# An Antibody on the Loop Face of a Kribbella Dioxygenase-Like Enzyme

The target is a catechol 2,3-dioxygenase-like lactoylglutathione lyase family enzyme from Kribbella, a genus of soil bacteria; the sequence shown may be only one domain of it. The binder is an antibody Fv, one heavy and one light variable domain. Nothing here has been tested at the bench: the structures and the effects on binding are all model predictions.

Target sequence: MTEQIPLSGVVLDAPDPRELAKFYRQLLGWEIVQDDENWAQLRGPAGSSKISIQREPHHRPPAWPSEPDRQQMQLHLDFEISDLGEAQQRAVSAGATVMDWQPQEEGVRIFADPVGHVFCLFLPGW

Starting antibody, heavy then light: VH: EVQLVESGGGLVQPGGSLRLSCAASGFDVSKYIIHWVRQAPGKGLEWVAGIFPGGGRIYYADSVKGRFTISADTSKNTAYLQMNSLRAEDTAVYYCARLGSKRFSGFGYWGQGTLVTVSS VL: DIQMTQSPSSLSASVGDRVTITCRASQFIYYNLLAWYQQKPGKAPKLLIYGASSLESGVPSRFSGSGSGTDFTLTISSLQPEDFATYYCQQLFDYPYTFGQGTKVEIK

Predicted complex (target, then binder):
């Protein structure tokens, strides 16, 4: 069989990697394993891809929903959770913003992290 | 198995009232938006109202605002449409519906419909 | 409100024909939040296509959807006797979740 290439992680842009790493630690319960001015990294449960944060002073918050004349999100993170209400309280307590437009809200809740990256918390099967 | 069953339709005079029920089984009504869609005889589909009992949100079409009230009783797993000040143009088959199971689905589950006739 | 306009309002076709129905939105429908339904007389609508192009489970592959933004198309590649029905599009981007006026497909 051809050996598969694993996805090692995703890298987010942010003006301050350390500050954004604290948000994801609180949101996800993951461990910060690198905490530098230009680069931070979180390690999740065994088998999870990593989340890293690279310093980008020109980072601009993307639009939600997408609009032609505004910054496109291009990517977003999806996290599976077991209860939307509890997950929303946790995200807001960590510093997330609940987005105004929430399509098909029964199973998905859409947020911006503190620097505007869009992410979703969703129930199994959604 | 997801099922929706409407009841409560009938003949009513203009200005009268009816309450429709949408009894759900196979899922918890508090976790989904229940929608009402109507269809006048020989006409197309018209979305009327929706309720998200677990989220406390309610939506109405302009044609029914102020006259219809949507509600739910989660202990009975049932949604209701209270229709007041009924008019001849409210004559229709009324369906309840729910989104399908896939992300970004349309209305994958429908009841059989209940007929409301508003006539003098 | 987002108005959905279907074309044509009715058509006559023979078994085996390729049938195309269009749906135009009065505003841009982001993320292809558009569904297609089939309805036979005396019955509730049946979901065929969601997300503009995704085929609902159990729906024959002769049905397909395409388009984005404001212009969407339902295609039946080879019409079968059971496909004579009325077809509706619906946007699910913004409340109220409006339907097109319908397209009746009749036997020629």

Residues are numbered sequentially along each chain.

## The site and the starting contacts

The site is built largely from loops, and it mixes two kinds of surface. Target Trp64, Pro65, Trp101 and Trp126 are broad and mostly apolar, while target Glu105 and Glu106 are negatively charged.

In the starting model the light chain covers the first tryptophans. Light Tyr31 lies against target Trp64, Pro65 and Trp101, and light Phe93 makes a backbone hydrogen bond to Trp101. The heavy chain covers the glutamates with Tyr32, Ile33, Phe52, Arg57 and Tyr59. Its third loop, CDR-H3, reaches target Gln104, Asp78 and Trp126.

## The light-chain edge at Trp101

The first round makes one mutation in CDR-L1, light L33W. So, the L33W variant versus the running best, which is still the starting design: the variant is predicted to bind weaker. Light Leu33 rests on target Trp101, whereas the model finds no reliable position for Trp33. Tryptophan is much larger than leucine, so crowding is a possible reason. Leu33 stays.

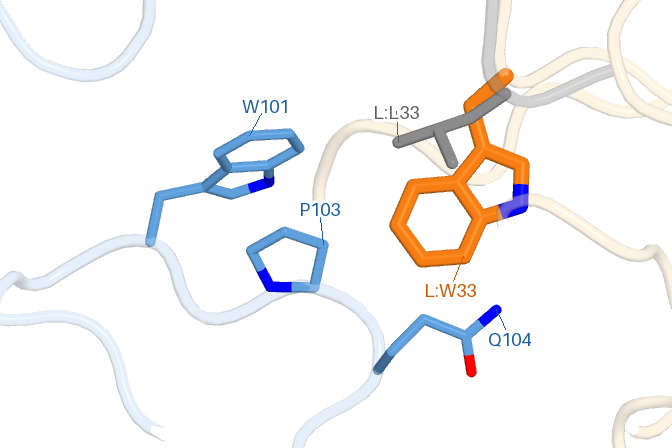
Light L33W, with the old side chain in gray, the new one in orange and target Trp101, Pro103 and Gln104 in blue. These views use one predicted model apiece and draw its polar contacts as dashes; the text counts only contacts that most of the models share.

The next round combines three mutations: heavy V29I and heavy Y32R in CDR-H1, and light L33F in CDR-L1. For the binder in complex with the target, the triple variant is predicted to be an affinity-enhancing change, and it becomes the running best. Light Phe33 keeps the contact with target Trp101 and adds Pro103 and Gln104. Heavy Arg32 still touches target Glu106 and Trp126, as the tyrosine did, and gains a salt bridge with Glu106. Heavy residue 29 has no steady target contact in either form. The wider reach of Phe33 may help, but this round cannot divide the credit among the three.

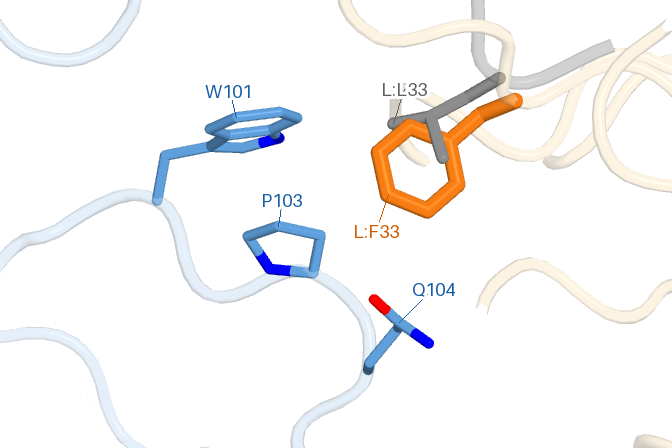
Light L33F beside target Trp101, Pro103 and Gln104.

## The heavy-chain arginine at Asp78 and Trp126

This round tests heavy R103L in CDR-H3. Honestly, the R103L mutant looks like a wash in the predictions, and Arg103 is kept. The arginine forms a salt bridge with target Asp78, hydrogen-bonds to the backbone of target Trp126 and lies against that residue's side chain. Leucine keeps only the last of these. Perhaps its apolar contact with the tryptophan makes up for the lost polar ones.

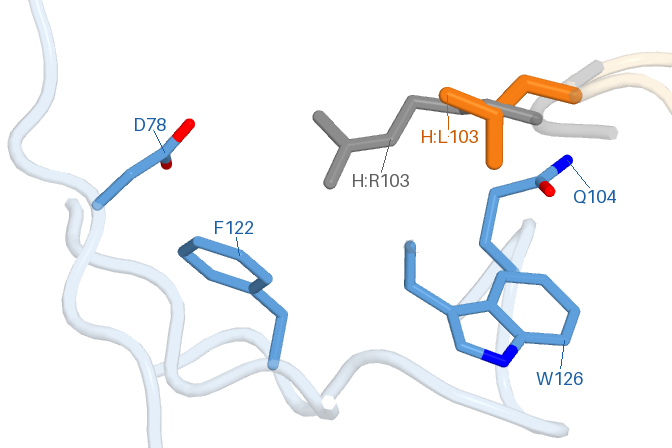
Heavy R103L near target Asp78, Gln104, Phe122 and Trp126.

## The heavy-chain surface over Glu105 and Glu106

The next mutation is heavy F52R, in CDR-H2. So, the F52R variant versus the running best: the variant is predicted to bind weaker, and Phe52 stays. The phenylalanine covers target Glu105 and Glu106. An arginine might seem well matched to two negative charges, yet the model cannot place it with confidence. The broad aromatic surface may matter more here than a charge match.

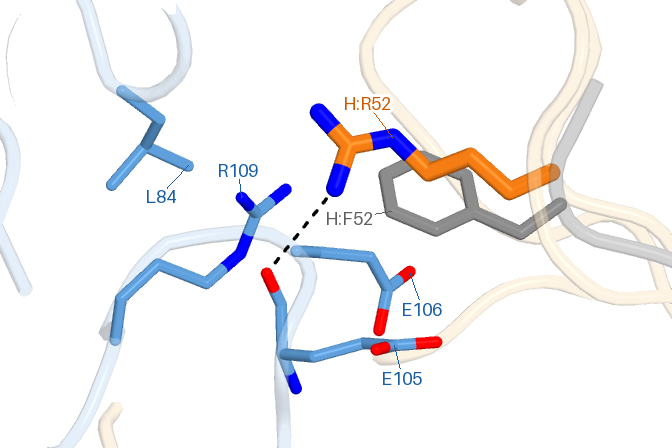
Heavy F52R near target Leu84, Glu105, Glu106 and Arg109.

The same position is then cut down with heavy F52S. For the binder in complex with the target, the F52S variant is predicted to be an affinity-reducing change, so Phe52 is retained. Serine also lacks a dependable modelled position over target Glu105 and Glu106. It is small and polar, and probably cannot replace the surface that the ring covers.

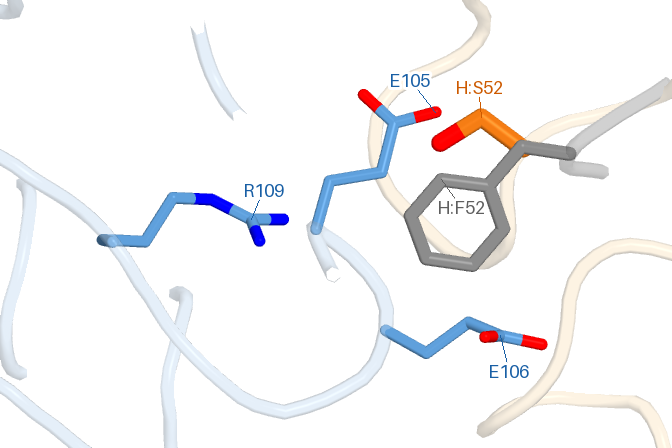
Heavy F52S near target Glu105, Glu106 and Arg109.

Attention moves to CDR-H1 with heavy I33R. Honestly, the I33R mutant looks like a large step backward in predicted binding, and Ile33 remains. The isoleucine side chain rests on target Glu105 and Glu106, and its backbone hydrogen-bonds to Glu106. With arginine, the model no longer gives a trustworthy arrangement. The likely reason is that this spot suits a compact apolar side chain, even beside acidic residues.

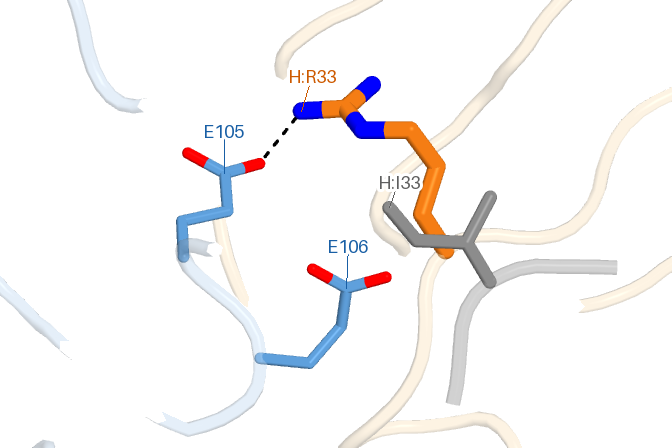
Heavy I33R near target Glu105 and Glu106.

Another round makes three heavy-chain mutations together: K31R in CDR-H1, with F52N and Y59I in CDR-H2. So, the triple variant versus the running best: the variant is predicted to bind far weaker, and none of the three is carried forward. Before the change, Lys31 only grazes target Glu106, Phe52 covers Glu105 and Glu106, and Tyr59 hydrogen-bonds to Glu105. Afterwards none of the new side chains has a confident position. Isoleucine cannot make a side-chain hydrogen bond, and asparagine lacks an aromatic ring, but the combination does not show which loss matters most.

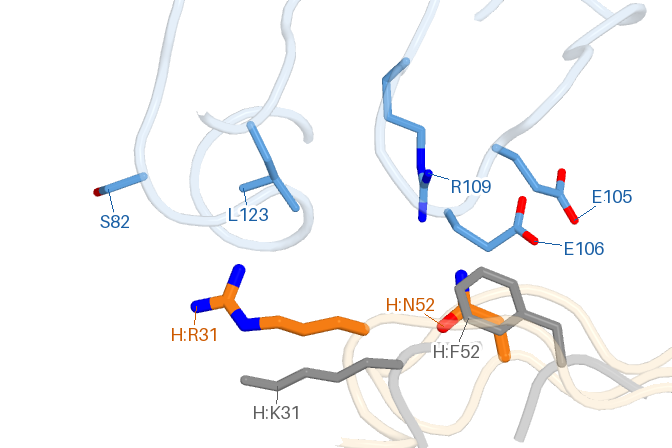
Heavy K31R and F52N near target Ser82, Glu105, Glu106, Arg109 and Leu123.

The following round returns to CDR-H1 with heavy I33S. For the binder in complex with the target, the I33S variant is predicted to be a strongly affinity-reducing change, and Ile33 stays again. Its contacts with target Glu105 and Glu106 give way to a serine that the model cannot settle. Serine is smaller and more polar, which fits the inference that this position needs apolar bulk.

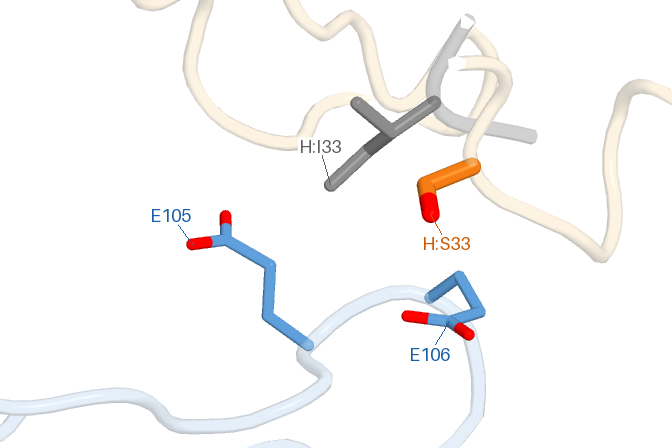
Heavy I33S near target Glu105 and Glu106.

Heavy R32Y now restores the tyrosine of the starting design in CDR-H1. Honestly, the R32Y mutant looks like a wash by prediction, so Arg32 is kept. Both residues touch target Glu106 and Trp126, and only arginine adds the salt bridge with Glu106. The shared contacts may count for more than the extra charge pairing. It also suggests that Y32R was not the main source of the earlier triple variant's predicted gain.

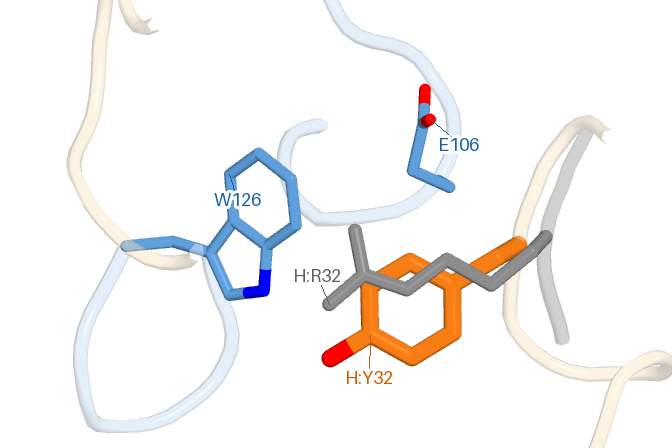
Heavy R32Y near target Glu106 and Trp126.

## The outer edge of CDR-H2

Heavy G55R gives a side chain to a glycine that has no steady target contact. So, the G55R variant versus the running best: the variant is predicted to bind tighter, and it becomes the new running best. Arg55 hydrogen-bonds to target Gln88 and lies along target Arg109, while heavy Arg103 also gains contact with target Val108. Two positive charges close together are normally unfavorable, so the new contact and hydrogen bond presumably outweigh that cost.

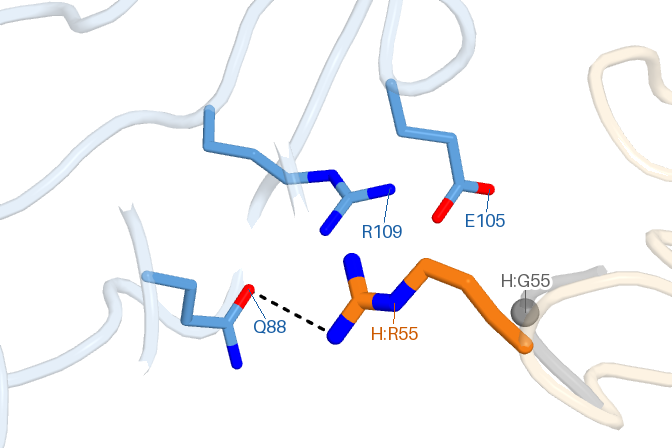
Heavy G55R near target Gln88, Glu105 and Arg109.

With Arg55 in place, heavy F52L tests an apolar replacement in the same loop. For the binder in complex with the target, the F52L variant is predicted to be an affinity-reducing change, and Phe52 remains. Leucine only grazes target Glu105 and Glu106. Contacts elsewhere fade too, from heavy Arg103 to Val108 and from light Phe33 to Gln104. Being apolar is apparently not enough; the larger aromatic side chain covers more.

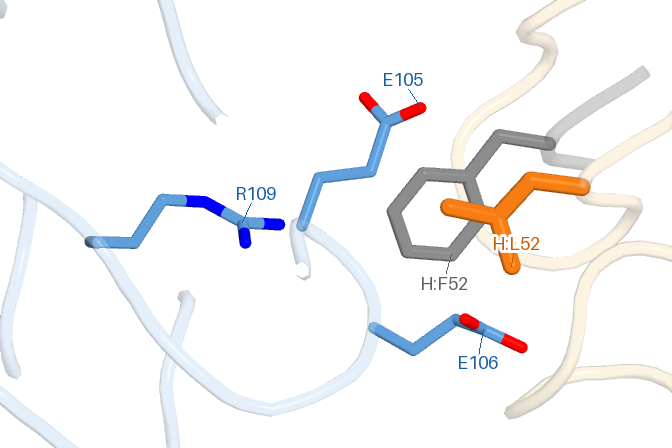
Heavy F52L near target Glu105, Glu106 and Arg109.

## The CDR-H3 loop along Gln104

The next mutation is heavy L99F. Honestly, the L99F mutant looks like a step backward in predicted binding, so Leu99 stays. Leucine sits firmly against target Glu106, while phenylalanine makes only slight contact. The larger ring may simply fit less well.

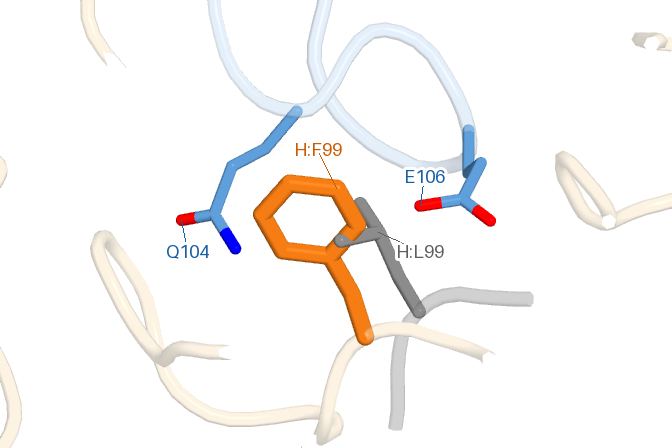
Heavy L99F near target Gln104 and Glu106.

Farther along the loop comes heavy S105A. So, the S105A variant versus the running best: the variant is predicted to bind tighter, and it is carried forward. In the preceding model Ser105 barely reaches target Gln104; Ala105 makes a backbone hydrogen bond to it. Such a bond does not need the serine hydroxyl, so alanine gives up little. Nearby contacts shift both ways: heavy Arg57 rests on target Glu105 and heavy Ser101 on Trp126, while Arg32 loses Trp126 and Ile33 loses Glu105.

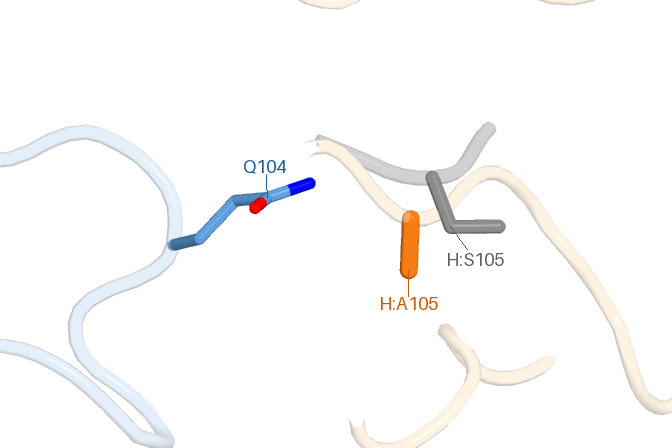
Heavy S105A near target Gln104.

## The glutamates and CDR-H3 revisited

Heavy F52N is now made alone. For the binder in complex with the target, the F52N variant is predicted to be a strongly affinity-reducing change, and Phe52 is kept. Asparagine does hydrogen-bond to target Glu105, and heavy Ile33 regains contact there. However, the salt bridges from heavy Arg32 to Glu106 and from heavy Arg57 to Glu105 disappear. One new polar contact seems a poor exchange for the aromatic surface.

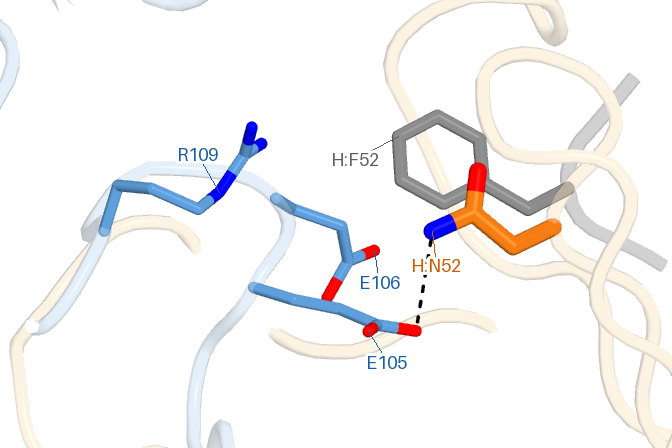
Heavy F52N near target Glu105, Glu106 and Arg109.

Heavy R32Y is also tried again, on the updated design. Honestly, the R32Y mutant looks like a wash in the predictions once more, and Arg32 stays. Both side chains rest on target Glu106, and only the salt bridge is lost. Tyrosine's contact probably compensates.

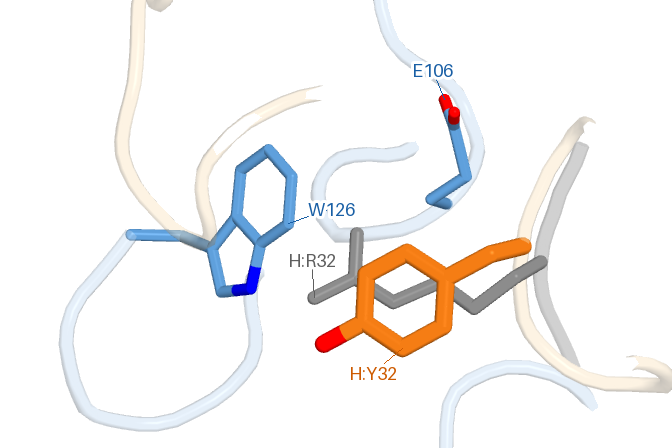
Heavy R32Y near target Glu106 and Trp126.

Heavy G100A adds a single methyl group in CDR-H3. So, the G100A variant versus the running best: the variant is predicted to bind tighter, and it becomes the running best. The contacts do not explain this. Residue 100 only grazes target Trp126 in either form, and heavy Arg55 even loses its hydrogen bond to Gln88.

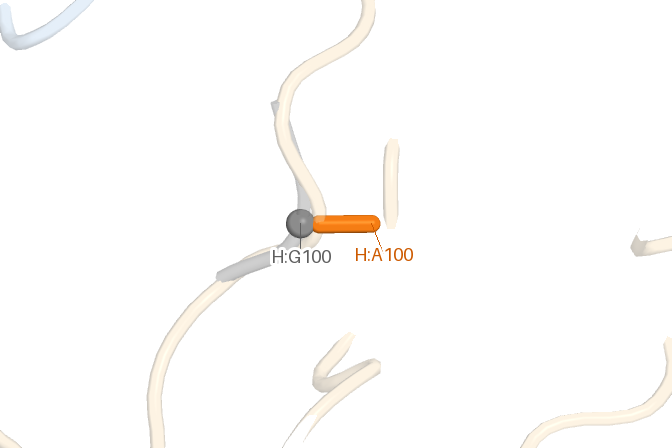
Heavy G100A, with no target residue close enough to be drawn.

## The finished interface

The G100A design is the overall best, and its predicted binding is far better than that of the starting antibody.

Final antibody, heavy then light: VH: EVQLVESGGGLVQPGGSLRLSCAASGFDISKRIIHWVRQAPGKGLEWVAGIFPGRGRIYYADSVKGRFTISADTSKNTAYLQMNSLRAEDTAVYYCARLASKRFAGFGYWGQGTLVTVSS VL: DIQMTQSPSSLSASVGDRVTITCRASQFIYYNFLAWYQQKPGKAPKLLIYGASSLESGVPSRFSGSGSGTDFTLTISSLQPEDFATYYCQQLFDYPYTFGQGTKVEIK

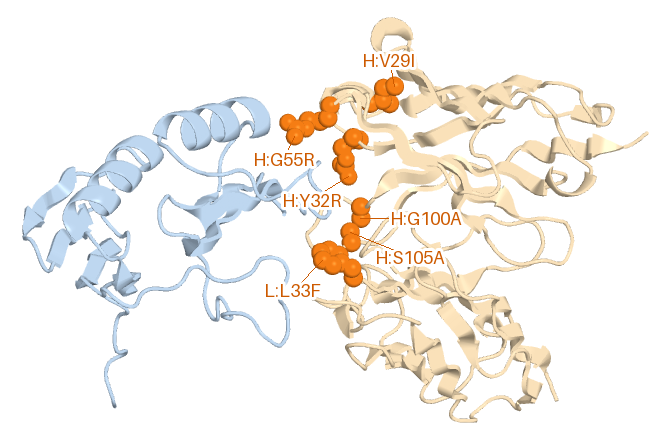
The whole final complex, with the target in pale blue, the binder in pale orange and the side chains that differ from the start as orange spheres.

The predictions favor a binder that covers the two glutamates with more than charge. Heavy position 52 wants phenylalanine: arginine, serine, leucine and asparagine all fare worse. Heavy position 33 wants isoleucine rather than arginine or serine. Around them, positive charge has a place: in the final model heavy Arg55 and Arg57 both form salt bridges with target Glu105. Heavy position 32 accepts arginine or tyrosine about equally.

Along CDR-H3, leucine is favored over phenylalanine at heavy position 99, and alanine over serine at 105. Alanine is also favored over glycine at 100, for reasons the contacts leave open. Heavy Arg103 has many contacts in the final model, but leucine did about as well when tried earlier, so the arginine may not be essential.

On the light chain, tryptophan at position 33 is best avoided. Phenylalanine looks suitable against target Trp101, though it arrived alongside heavy V29I and Y32R and was never tested alone. The main thing to avoid is trading well-fitted apolar or aromatic contact for a polar group merely because glutamates are near.